Designing a minibinder against a Bacillaceae aminopyrimidine aminohydrolase

The target is an aminopyrimidine aminohydrolase from Bacillaceae, and the sequence used here may represent a single domain. Its binding site combines a largely nonpolar helical surface, bordered by charged residues, with a short strand near the C terminus.

Target sequence: MTQEQIKEVFIDYGYERWWDEIHHPLLSSGILDEVDQDVLAAFFEIYAFPVDEVCSFMEFAVHFSVFQRLYARGINMAWL

Starting minibinder, 67 residues: SKFKRFMRALRRRIRAAEKAGKSPKEIAEMAFNDTVEFLKENGIDEDNAPDEPQVFEVDGEKIVIVL

The binder lays two helices against the target's surface from M58 to L70, and its second strand pairs with the target's backbone around N76 and A78. Structures and outcomes alike come from computation, and none has been measured in an experiment. Each variant is made from the best design so far, the incumbent, and is judged against it.

The first variant, E61L+V64T, is predicted to bind better and becomes the incumbent. Both replacements lie in the binder's second strand. Position 61 has no persistent partner before or after, while T64 lacks the valine's backbone hydrogen bond to target A78 and its contact with L80. Elsewhere, binder I14 reaches target H63 and binder R15 forms a salt bridge with E53. The local contacts do not explain the gain.

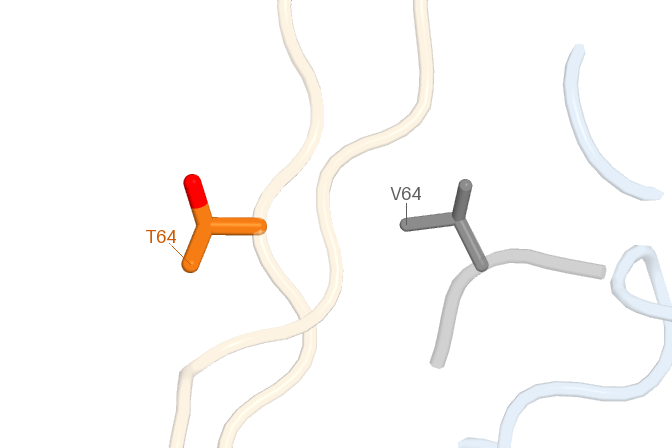
V64T, with the old binder laid onto the new pose and the old side chain gray, the new one orange; target residues, blue in close-ups, are too distant to be drawn here. Dashes in these pictures mark polar contacts in a single prediction; only those that persist from model to model count as bonds in the text.

P24L, in the second helix, is expected to enhance affinity and is kept. Proline touches only target M58, whereas leucine also reaches A61 and V62. The first helix adjusts too, bringing binder L10 against target H63 and binder R11 against F49. The longer side chain probably covers this nonpolar patch more fully.

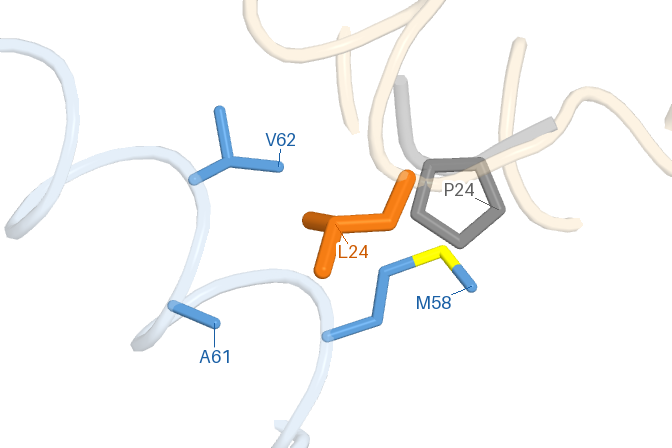
P24L beside target M58, A61 and V62.

For L10Y+L24Y+E46P the predicted effect is strongly negative, and the incumbent stands. Binder position 10 moves from target H63 to V62, Y24 extends to target S29, I31 and F57, and the loop proline trades a salt bridge with target R73 for contacts with L70 and I75. The whole binder shifts. The bulky tyrosines may push it out of place, although their effect cannot be separated from that of the proline.

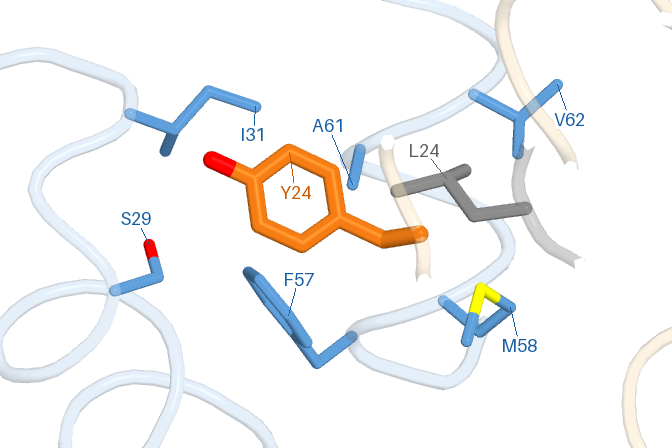
L24Y among target S29, I31, F57, M58, A61 and V62.

E18L+I27L is predicted to destabilize the complex greatly and is discarded. In the first helix, E18 hydrogen-bonds to target S56 while resting against M58. Leucine keeps M58 and meets E59 but cannot make that bond. In the second helix, L27 retains target V62 and loses M58. Either the missing polar anchor or the altered fit could be responsible.

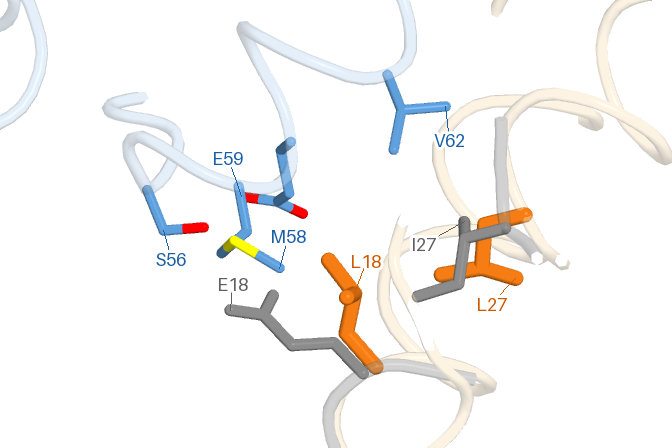
E18L and I27L with target S56, M58, E59 and V62.

By the model, I27V+N42M is more likely to bind, and it takes over as incumbent. The smaller valine preserves the contacts with target M58 and V62, while position 42, later in the same helix, engages the target in neither form. Binder K4 and V66 gain contacts with target W79 and G74, respectively, and binder R11 loses its salt bridge to E53. These scattered changes offer no clear cause.

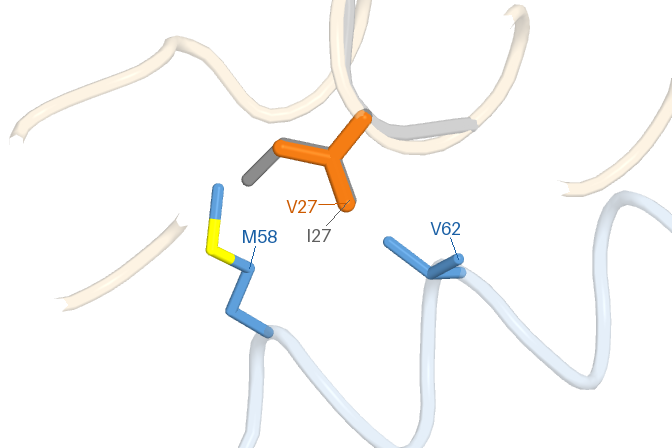
I27V next to target M58 and V62.

E29M+E46Q leaves predicted affinity essentially unchanged and is not adopted. The two glutamates form salt bridges with target R69 and R73. Afterward, M29 only grazes R69, Q46 lies against R73 and I75, and binder L61 gains contact with target M77 and A78. The salt bridges may contribute little, as is common for exposed ion pairs, or the new packing may offset their loss.

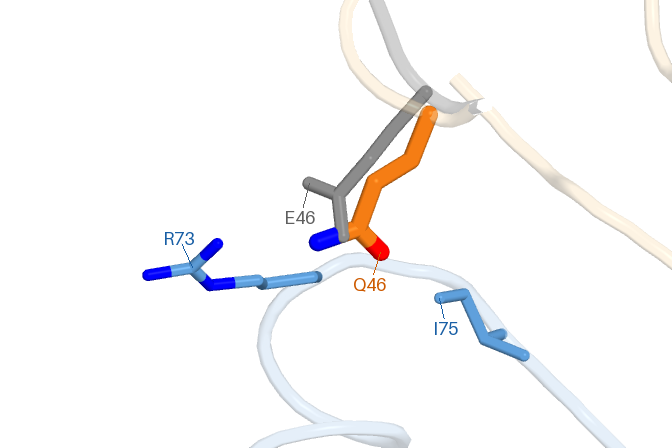
E46Q with target R73 and I75.

M7L+A28E+I65L is predicted to stabilize the complex, and all three replacements are carried forward. In the first helix, L7 adds target F49 to the methionine's contact with Y47. In the second, E28 lies against target V62 and S65, which alanine scarcely reaches. Strand position 65 remains marginal, and binder R11 regains its salt bridge to target E53. Fuller packing at 7 and 28 is a plausible cause, though neither is tested alone, and binder L24 meanwhile loses contact with target A61 and V62.

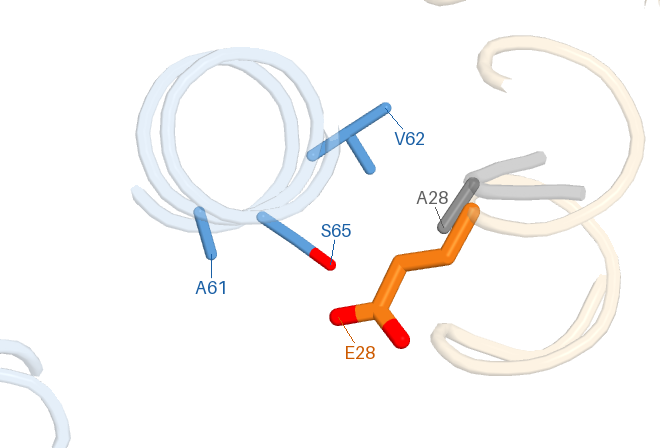
A28E near target A61, V62 and S65.

F32L+T64I is expected to reduce affinity, so the incumbent remains. In the second helix, F32 spans target V66, R69 and R73, and leucine falls short of R73. Position 64 keeps the backbone hydrogen bond that it now makes with target N76. This pair alone cannot show which replacement carries the cost.

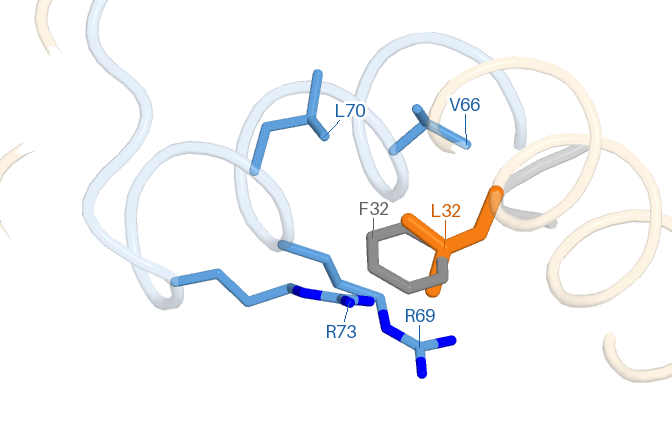
F32L with target V66, R69, L70 and R73.

T64I by itself is predicted to bind worse and is set aside. The backbone bond to target N76 survives, so the contacts leave the loss unexplained. Threonine and isoleucine are both beta-branched and well suited to strands, which suggests that the smaller size or the hydroxyl of threonine matters. A preference for polarity would also fit the earlier gain that accompanies V64T.

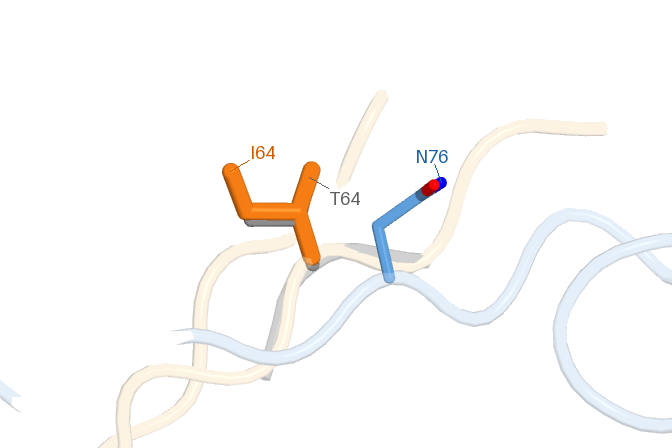
T64I beside target N76.

A31F+T35R+L39W is far less likely to bind, by the model, and is rejected. In the incumbent, these second-helix residues face the target: A31 brushes V62 and V66, T35 meets V66 and L70, and L39 touches I75. The variant cannot be placed reliably, so its contacts are unknown. Three larger side chains, one of them charged, probably overcrowd a closely fitted nonpolar surface.

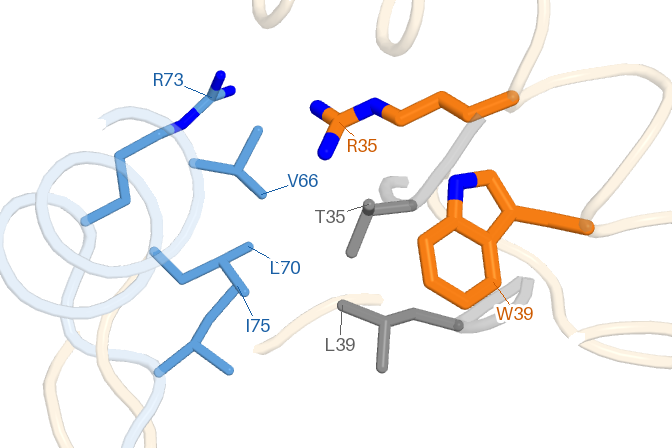
L39W and T35R, with the variant laid onto the earlier design's pose, near target V66, L70, R73 and I75.

For F32L alone the predicted effect is neutral, and phenylalanine stays. Leucine retains target R69 but gives up V66 and R73, while binder E46 picks up I75. The aromatic ring therefore seems dispensable, and the loss with F32L+T64I is best attributed mainly to T64I.

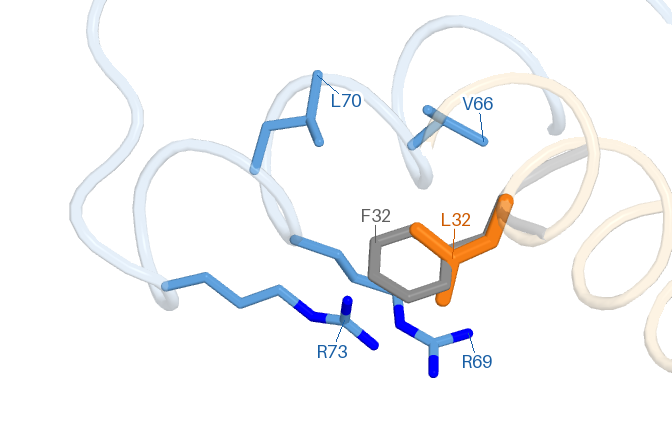
F32L alongside target V66, R69, L70 and R73.

F32I is predicted to destabilize the complex and is dropped. Like leucine, isoleucine keeps only target R69, so those contacts do not distinguish the two. Here, however, binder L39 also loses target I75. Isoleucine branches closer to the backbone and is less favorable in a helix, which may disturb the neighboring packing.

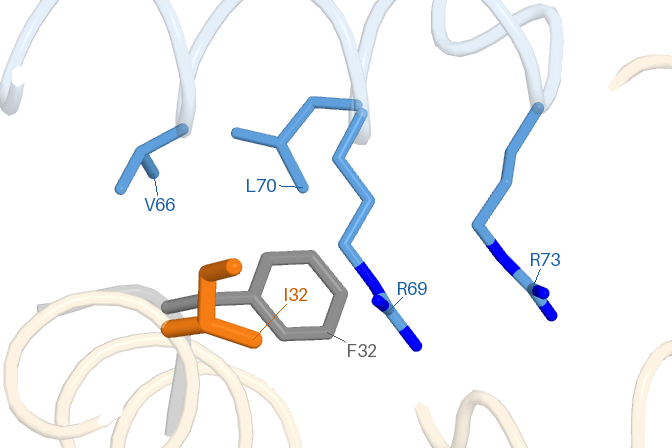
F32I amid target V66, R69, L70 and R73.

With A49I+T64I, the design is expected to bind worse, leaving the incumbent in place. Loop residue 49 goes from having no regular partner to a glancing contact with target R73, and the backbone bond from position 64 to target N76 persists. The outcome resembles that of T64I alone, with no sign that A49I rescues it.

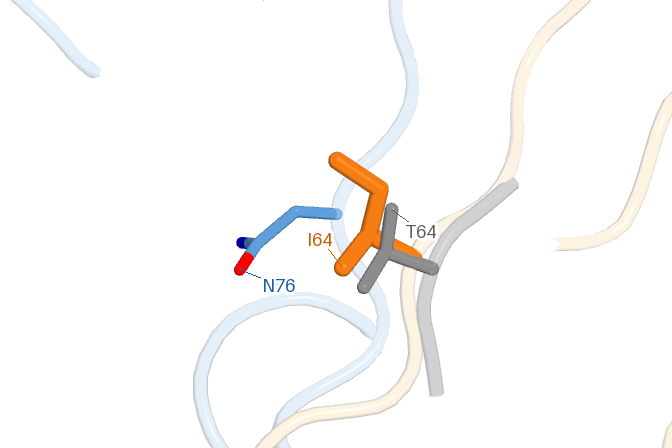
T64I and the neighboring target residue N76.

I14T+R15T+K22M makes no appreciable difference to predicted binding and is not retained. In the first helix, I14 contacts target E59, V62 and H63, while threonine keeps only H63 but hydrogen-bonds to it. T15 replaces a salt bridge to target E59 with a hydrogen bond, and loop position 22 stays at the fringe of target M58. The new polar bonds may compensate for the lost packing and charge pairing.

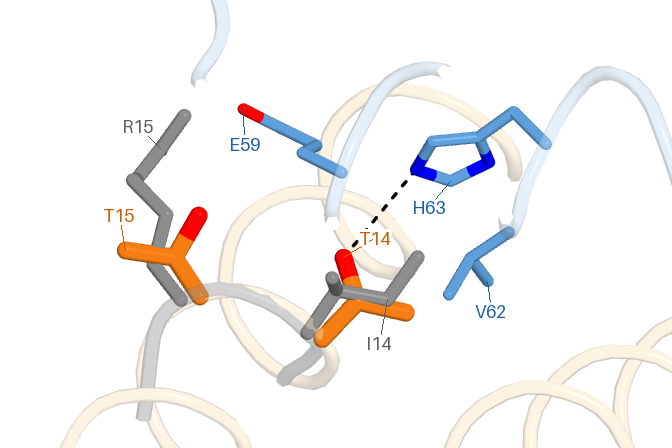
I14T and R15T facing target E59, V62 and H63.

E46L is expected to enhance affinity and gives a new incumbent. This loop residue abandons its salt bridge with target R73 and settles against I75. Binder L39 loses I75, but in the strand, binder I63 gains it and L65 meets target G74. An aliphatic side chain appears to suit this nonpolar spot. Merely touching I75 is no guarantee, since glutamine and proline also do so in combined variants that bring no gain.

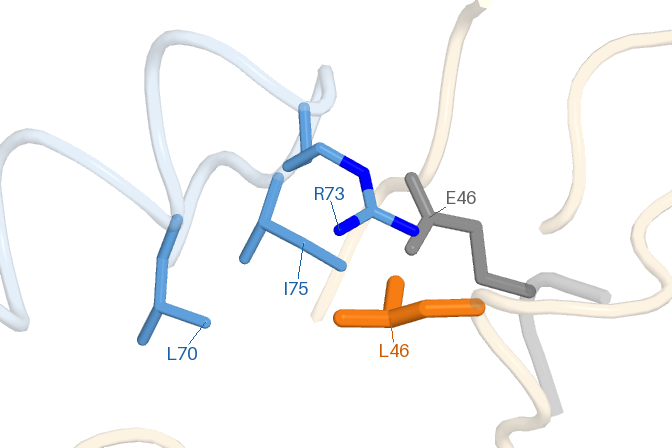
E46L with target L70, R73 and I75.

The predicted effect of K4R+R11Y+D59E is negative, and the incumbent holds. Binder R11 lies against target F49 and engages E53 through both a salt bridge and a hydrogen bond to its backbone. Tyrosine forfeits all of this for contact with target E59. Position 4 leaves target W79 to hydrogen-bond with the backbone of I46 and Y47, while the binder's own residue 59 remains peripheral. Losing the arginine is the likeliest cause, though it is not isolated.

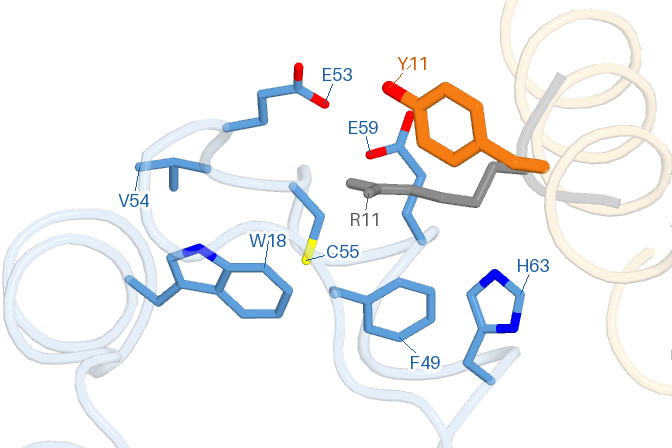
R11Y surrounded by target residues including F49, E53 and E59.

The best design overall is the incumbent established by E46L. It carries M7L+P24L+I27V+A28E+N42M+E46L+E61L+V64T+I65L, has a confidently modelled interface, and is predicted to bind far better than the starting design.

Final sequence: SKFKRFLRALRRRIRAAEKAGKSLKEVEEMAFNDTVEFLKEMGIDLDNAPDEPQVFEVDGLKITLVL

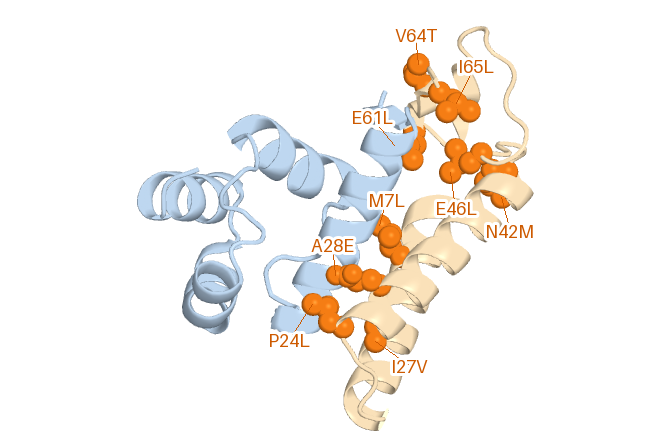
The whole final complex, with the target pale blue, the binder pale orange and the side chains that differ from the start as orange spheres.

Against this target, the predictions favor nonpolar side chains of moderate size, supported by selected polar contacts and strand pairing. The clearest gains come from leucine at binder position 24, near target M58, and at position 46, against target I75. L7 against target Y47 and F49, and V27 and E28 around target V62, are favored as parts of combined replacements. Position 32, by target R69, accepts phenylalanine or leucine. Binder residues 60 to 66 hydrogen-bond along the target's backbone from L80 to G74, with aliphatic side chains at 61, 63 and 65 supplying the packing and threonine preferred at 64.

Among the binder's polar residues, R11 at target E53 and E18 at target S56 appear worth keeping, whereas the salt bridges from positions 15 and 29 seem negotiable, all on the evidence of combined replacements. The predictions disfavor isoleucine at 32 or 64. They weigh heavily against E18L+I27L and against the combinations that put large side chains on the helical face, at 10 and 24 or at 31, 35 and 39, where compact and aliphatic residues appear to fit best.